# Substitutions in a minibinder against a DUF4189 domain-containing protein

The starting design is an 89-residue minibinder that lays its second and fourth helices against a DUF4189 domain-containing protein from Rhodospirillaceae.

Target sequence: MRLLKWVALLGGLALTGSAVTSSALAAPETESCSVVGIYGTIALVVCPDAKSDAAFIAAGQEACEPIAVRNVCNAWIWRSEQRAARMLPMENHQLESVTALWINRQGTLKVCARDGCYAGQK

Starting design: SEEDERIYEDIEQRLYALIKERLGTGDEDLARKILIQVLIVLENFDLKETQEGLIRAEAGEEVDPDEYEGYEVLDDQVEMLVDLLKAQQ

Here is the predicted structure of the unmutated complex.
């Protein structure tokens, strides 16, 4: 019946409550990203499914949100969970496998394969 | 630009010296690892201003953190990483 059936359809929102994560709603190409460490001005982020500049920017902006002081934050973004740094200082294999760097204060994204982040990095 | 590259390399050398001094161990590989992780901070700030802050600090001058913000953030980040590492040894 019209009213109860409509309420029941809206009630289905409880089953999709997980879809209300802020990042998922803001980015149509929903990527699962996790902030795995924050050390001063450095945020360590793992985004296995991120594939676009926009996804990396969104991940960096979200990771840097709690670091509001002077807007200084650098998000180090890995697509590889296995090779991501979760603590500092990073090991060489972690540094070499960084996918992207977000420089929050400047609004600048460096995609390491495209832009070259460090010596020996493709 | 060539000037920016020279300033960047100068900052790198001064930061490396600062890190080694703070570590106090002579561990060059470790100092290098810390340096790489701190250098990205430079992307947030004016290179020439940051260089000047480092130079003033080395000379023992007062460094106004609002005027030399890049130096202040670098110095704080170095101290934090060195302290973190010492706690792991």
């Amino acid at each position: 019946m019209r009213l109860l059936k409509w309420v029941a359809l809206l009630g289905g929102l409880a089953l999709t409550g997980s879809a209300v994560t802020s990042s998922a709603l803001a980015a149509p190409e929903t990527e699962s990203c996790s902030v795995v460490g924050i050390y001063g001005t450095i945020a360590l982020v793992v985004c296995p499914d991120a594939k676009s500049d926009a996804a990396f920017i969104a991940a960096g902006q979200e990771a840097c949100e709690p670091i509001a002081v002077r807007n200084v934050c650098n998000a180090w973004i890995w697509r590889s969970e296995q090779r991501a740094a979760r603590m500092l200082p990073m090991e060489n294999h972690q540094l070499e496998s960084v996918t992207a760097l977000w420089i929050n204060r400047q609004g600048t994204l460096k995609v390491c394969a495209r832009d070259g982040c460090y010596a020996g990095q493709k | 630009s060539e000037e920016d590259e020279r300033i960047y390399e100068d900052i790198e050398q001064r930061l490396y010296a600062l890190i080694k001094e703070r570590l106090g161990t002579g561990d060059e590989d470790l100092a290098r690892k810390i340096l790489i992780q701190v250098l990205i901070v430079l992307e947030n700030f004016d290179l020439k201003e940051t260089q000047e802050g480092l130079i003033r600090a080395e000379a023992g001058e007062e460094v106004d953190p609002d005027e030399y913000e890049g130096y202040e953030v670098l110095d704080d980040q170095v101290e934090m990483l060195v302290d973190l590492l010492k706690a792991q040894q």

On helix 2, the binder's K33 and Q37 meet the target loop spanning P89 to E91, while I40, E43 and N44 lie across the target's strands. On helix 4, the binder's E69 pairs with target R70 and R105, and M80, L81, L84 and L85 cover target Y39, L88 and P89.

All structures and outcomes are computed rather than measured, with each effect drawn from a comparison of predicted interfaces. Each step modifies the running best, initially the starting design.

## 1. E43->I

The binder's E43, on helix 2, rests against target I103 and forms a salt bridge with K110. With E43->I in place, predicted binding is weaker than for the running best. Isoleucine keeps the I103 contact and gains a backbone hydrogen bond to target Q106, but the salt bridge disappears and binder I36 and I40 lose some packing. A side chain branched at its β-carbon may fit this helical site poorly.

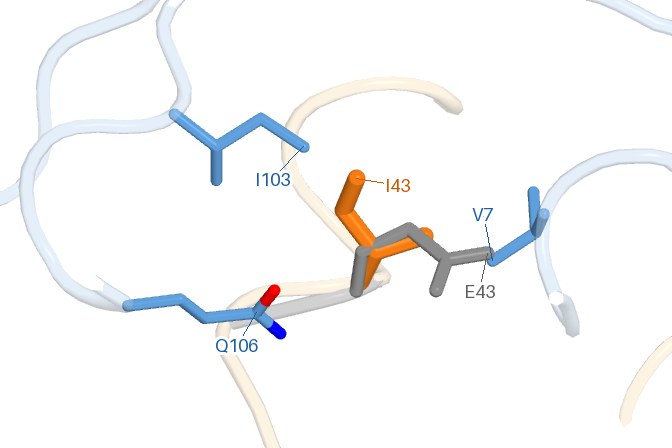
E43->I near target I103 and Q106, with the old binder laid onto the new pose (old side chain gray, new one orange, target residues blue). Throughout, dashed lines are the polar contacts of just the one model drawn; a bond that most other predictions lack is treated as absent in the text.

## 2. K33->R

The binder's K33, on helix 2, forms a salt bridge with target E91. Evaluated in the model, K33->R helps binding greatly, and the variant becomes the running best. Arginine gives up the salt bridge, hydrogen-bonds to the backbone of target M90 and lies against N92. Elsewhere, binder Y8 reaches target A119, while binder Q77 loses its hydrogen bonds to target T41. The longer reach and broad guanidinium group of arginine probably suit this target loop better than lysine's amine.

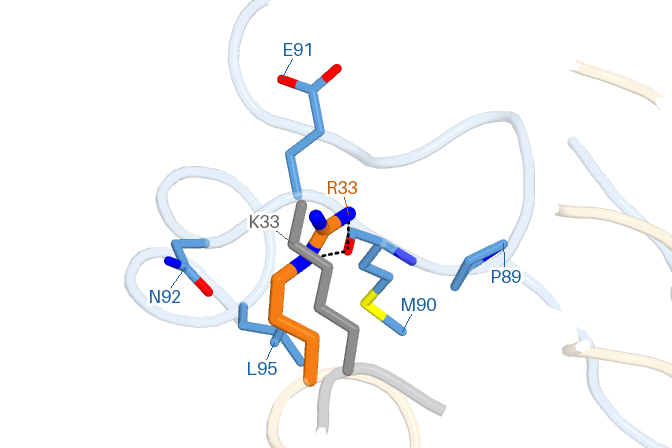
K33->R beside target M90, E91 and N92.

## 3. E43->V

Valine replaces the binder glutamate that contacts target I103 and K110. The predicted consequence of E43->V is that binding worsens sharply. Valine touches target I103 and Q106, with a backbone hydrogen bond to the latter, but leaves K110 unengaged. Like isoleucine, it is probably too short to reach that lysine, and its branching may disfavor the helix.

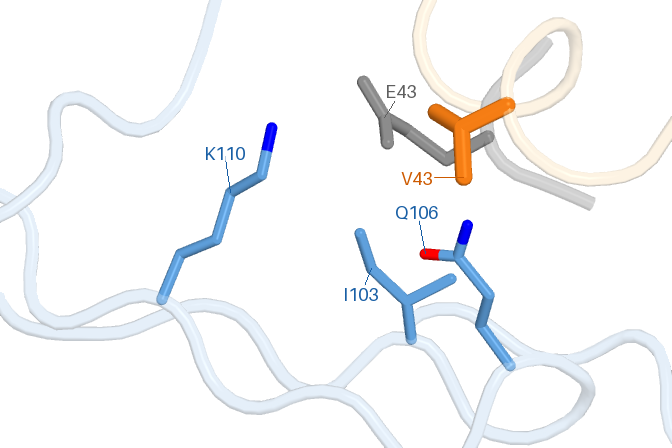
E43->V with target I103, Q106 and K110.

## 4. E43->M + L84->A

The binder's E43 contacts target I103 and K110, while its L84, on helix 4, lies against target Y39 and L88. Set against the running best, the E43->M + L84->A variant is predicted to bind far more weakly. The model cannot place it reliably on the target, so contacts offer no explanation, and neither substitution can be blamed alone.

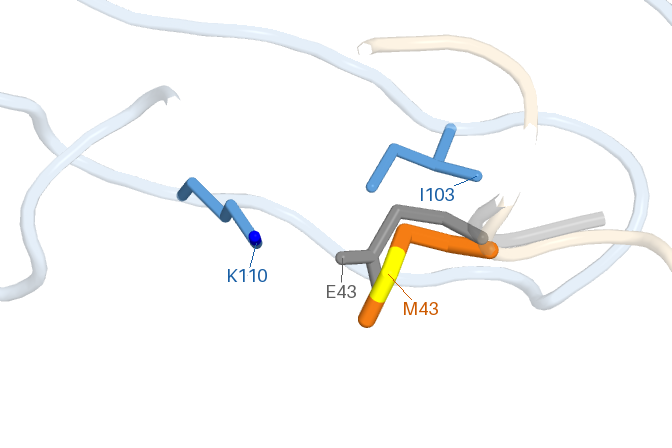
E43->M near target I103 and K110, with the variant laid onto the earlier design's pose.

## 5. I36->V

In the running best, I36 on helix 2 leans on target Y118. The computed verdict on I36->V is that it is inconsequential, and isoleucine stays. Valine touches both L95 and Y118 of the target, which suggests that the extra carbon of isoleucine is dispensable.

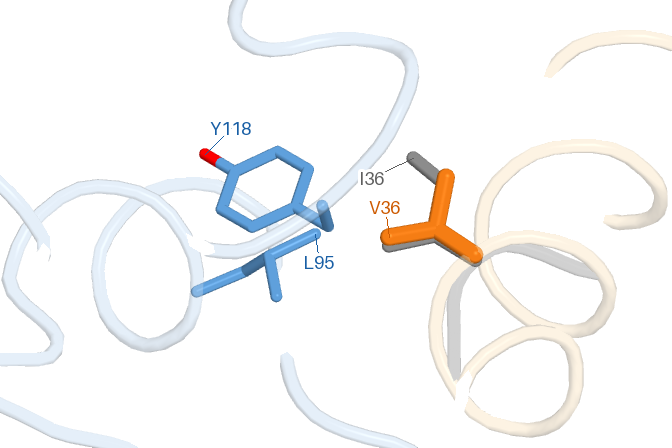
I36->V with target L95 and Y118.

## 6. Q37->E

The binder's Q37, on helix 2, sits against target P89, M90 and L95 and hydrogen-bonds to the M90 backbone. Q37->E greatly weakens predicted binding. Glutamate retains these contacts except that with L95, so the contacts alone hardly explain so large a loss. A plausible cause is the cost of burying a negative charge where a neutral amide could both donate and accept hydrogen bonds.

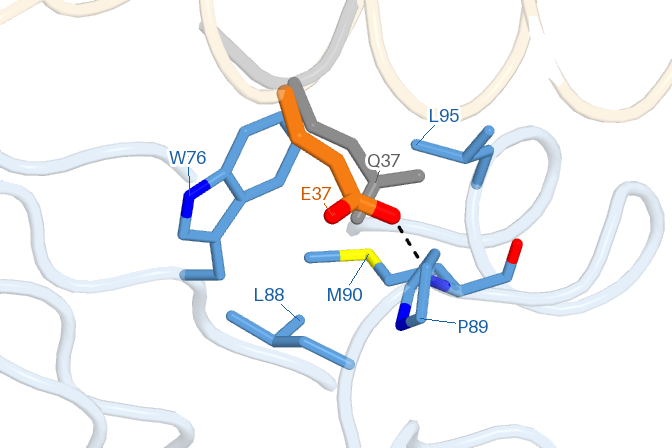
Q37->E among target W76, P89, M90 and L95.

## 7. E72->V

The binder's E72, on helix 4, makes no persistent contact with the target. With E72->V in place, modelled binding is about the same as for the running best, which stands. Valine also finds no lasting partner, consistent with a position outside the interface.

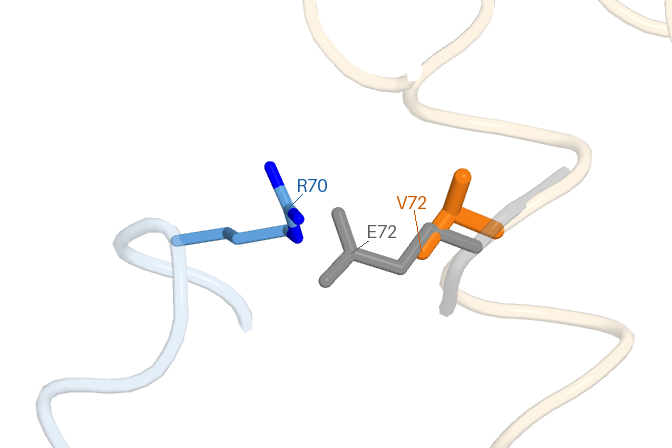
E72->V shown with target R70.

## 8. F45->Y

F45, in the binder loop after helix 2, lies against target V72 and R105. In the prediction, F45->Y neither helps nor hurts binding, and it is not kept. Tyrosine meets the same residues, so the ring probably provides the contact and the hydroxyl adds little.

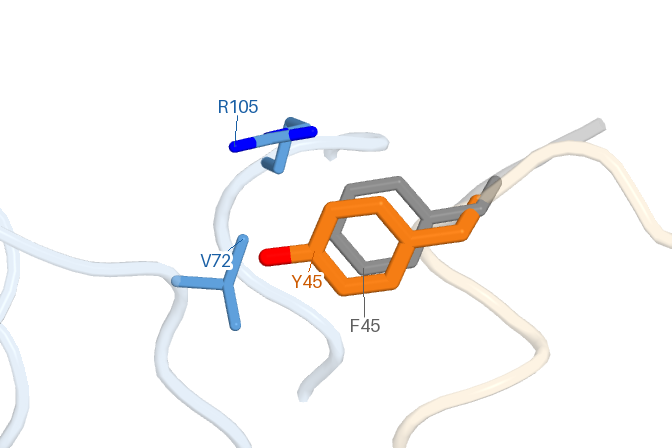
F45->Y beside target V72 and R105.

## 9. I36->T

Threonine replaces the binder isoleucine that touches target Y118. Under I36->T, binding is expected to hold, and the running best is unchanged. Threonine contacts target L95 and Y118 as valine does, so the site appears to tolerate a smaller and partly polar side chain.

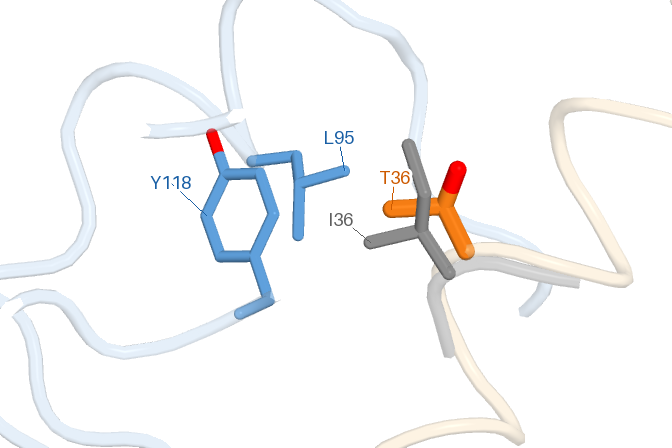
I36->T with target L95 and Y118.

## 10. R33->K + L84->I

The binder's R33 engages the target's M90 backbone and N92, and its L84 touches target Y39 and L88. Compared with the running best, the R33->K + L84->I variant binds much more weakly in the model. The binder shifts, lysine finds no stable partner, and isoleucine keeps only Y39. Losing arginine is a likely cause given step 2, although a contribution from L84->I cannot be excluded.

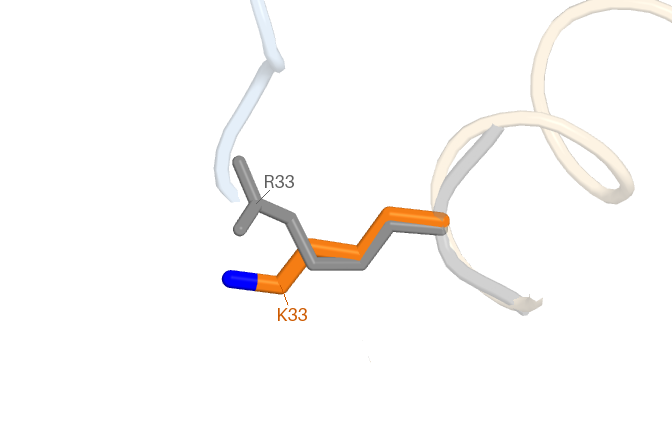
R33->K, with the old binder laid onto the new pose and no target residue close enough to draw.

## 11. L85->A

The binder's L85, late in helix 4, rests on target P89. The computed verdict on L85->A is that it is beneficial, and it is carried forward. Alanine still touches P89, which binder L30 now also reaches, and binder D29 and R32 gain hydrogen bonds to target N92. Removing bulk may let helix 2 settle more closely against this part of the target.

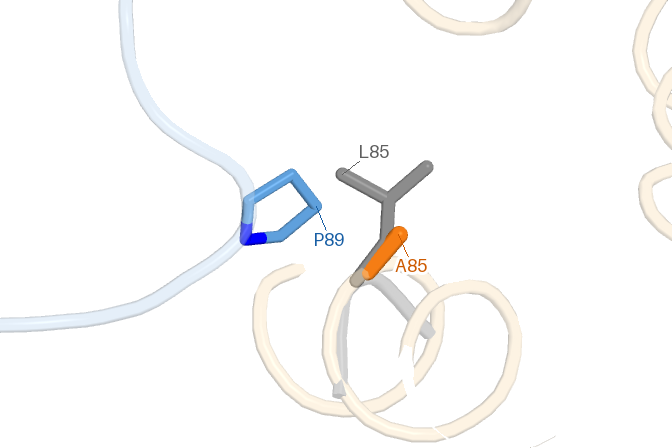
L85->A beside target P89.

## 12. I40->V + Q77->T

The binder's I40, on helix 2, lies on target N74, W76 and L101. Its Q77, on helix 4, touches target I42 and in the current model again hydrogen-bonds to T41. I40->V + Q77->T strengthens predicted binding, and both substitutions enter the running best.

Valine keeps isoleucine's partners and adds a backbone hydrogen bond to target N74, whereas threonine only grazes I42. Binder V41 now meets target I42, and binder N44 bonds to the backbone of target R105. The smaller side chains may bring helix 2 nearer the strands, but their separate effects are unresolved.

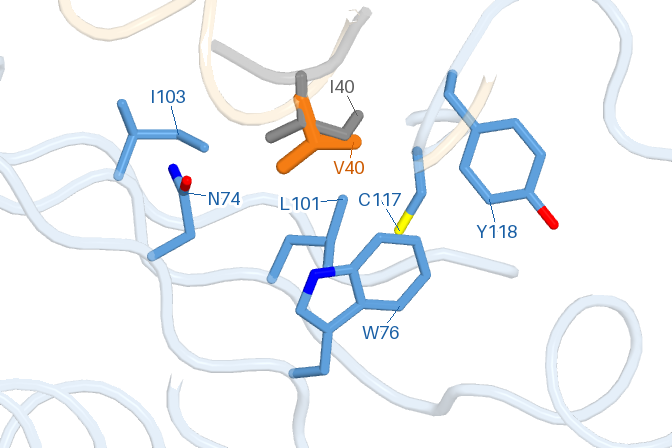
I40->V among target N74, W76, L101 and I103.

## 13. N44->S

The binder's N44, at the end of helix 2, touches target V72 and R105 and shares hydrogen bonds with C73, N74, R105 and Q106. With N44->S in place, predicted binding roughly matches that of the running best, so asparagine stays. Serine retains only packing against R105. The lost hydrogen bonds may bring little net benefit, since these groups could also bond to water.

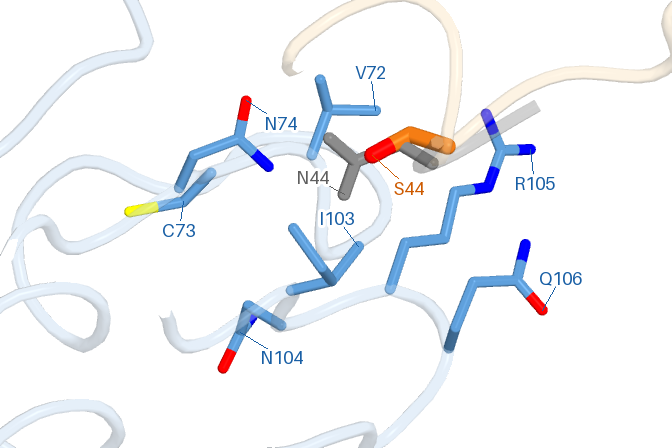
N44->S with target V72, C73, N74, R105 and Q106.

## 14. E69->D

The binder's E69, on helix 4, forms salt bridges with target R70 and R105 and also lies along R70. As modelled, E69->D neither aids nor harms binding, and it is set aside. Aspartate loses the packing but preserves the salt bridges, suggesting that either length of acid can serve these arginines.

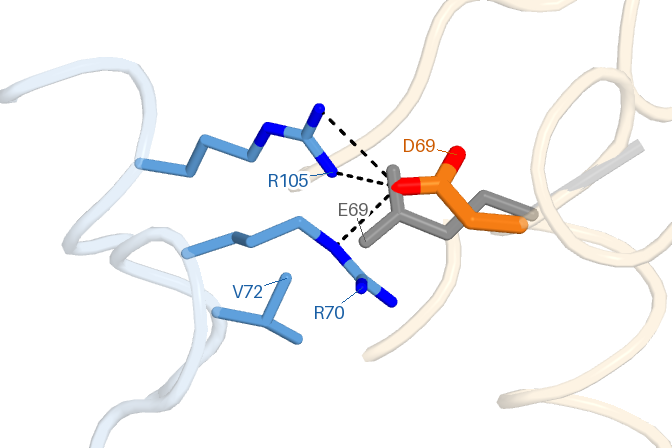
E69->D with target R70, V72 and R105.

## 15. L84->G

Glycine replaces the binder leucine that covers target Y39 and L88. The predicted consequence of L84->G is that binding holds, leaving the running best as it is. Glycine only brushes target L88 and P89, while binder L81 gains contact with P89. The leucine side chain seems dispensable in this background.

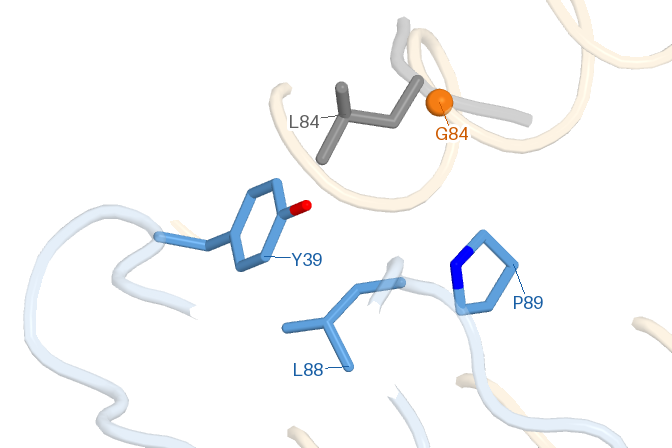
L84->G near target Y39, L88 and P89.

## 16. L81->D

The binder's L81, on helix 4, sits against target L88. The L81->D variant and the running best are predicted to bind about equally, and leucine is retained. Aspartate makes only glancing contact with target L88 and P89. The position probably lies at the rim of the interface, where a charge can remain solvated.

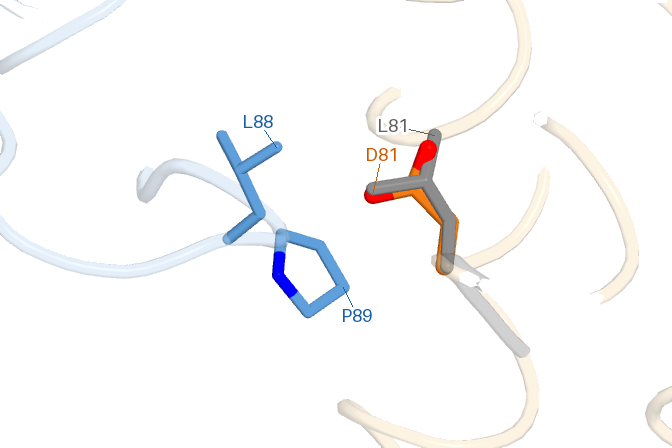
L81->D near target L88 and P89.

## 17. D29->E + N44->A

On helix 2, the binder's D29 hydrogen-bonds to target N92, and its N44 bonds to target C73, N74, R105 and Q106. The model finds D29->E + N44->A inconsequential, and neither is adopted. Glutamate preserves the N92 bond, while alanine keeps the R105 packing and the backbone bond to Q106. As in step 13, the asparagine side chain appears replaceable.

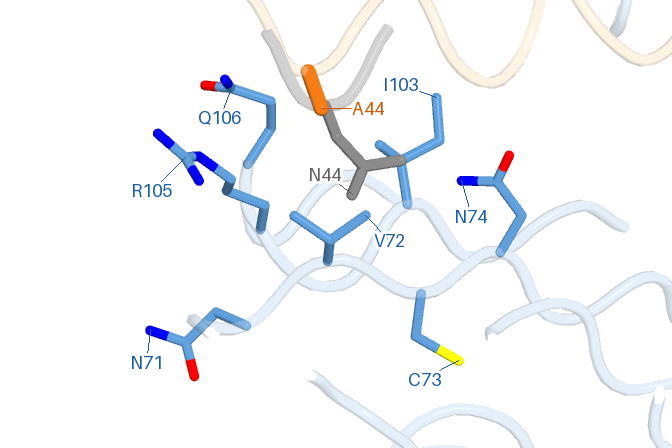
N44->A with target C73, N74, R105 and Q106.

## 18. E43->M

Methionine replaces the binder's E43, which still contacts target I103 and pairs with K110. E43->M leaves predicted binding essentially unchanged, and glutamate stays. Methionine lies against both target residues without a salt bridge. Reach and an unbranched β-carbon may therefore matter more than charge, although isoleucine and valine are tested only in earlier backgrounds. The loss in step 4 may likewise reflect its background or the pairing with L84->A.

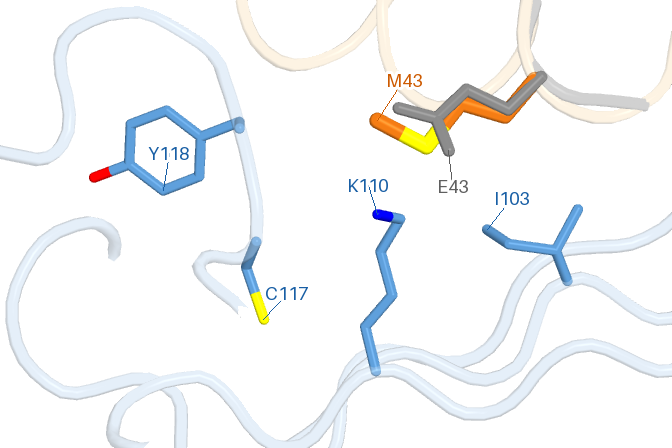
E43->M with target I103, K110, C117 and Y118.

## The best design and what the target favors

The best design is that of step 12, carrying K33->R + I40->V + Q77->T + L85->A. It is predicted to bind far better than the starting design, and its interface is modelled with confidence.

Final design: SEEDERIYEDIEQRLYALIKERLGTGDEDLARRILIQVLVVLENFDLKETQEGLIRAEAGEEVDPDEYEGYEVLDDTVEMLVDLAKAQQ

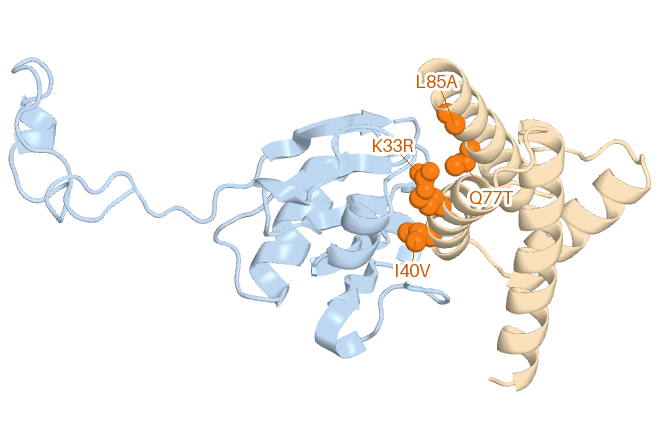
The final complex, with the target pale blue, the binder pale orange and side chains that differ from the start as orange spheres.

The predictions favor an interface carried mainly by helix 2. They prefer arginine at binder position 33 and neutral glutamine at 37, both engaging the target's M90 backbone. At 43 they favor a long, flexible side chain, glutamate or methionine, that spans target I103 and K110. Smaller residues are preferred at 85, where alanine faces target P89, and jointly at 40 and 77, with valine on target W76 and L101 and threonine near I42.

Binder positions 36, 44, 72 and 81 tolerate the substitutions tried, and 84 accepts glycine in the final background. Either aromatic residue tried serves at 45, and either acid at 69. The predictions argue against lysine at 33, a negative charge at 37, β-branched residues at 43 and the bulk of leucine at 85.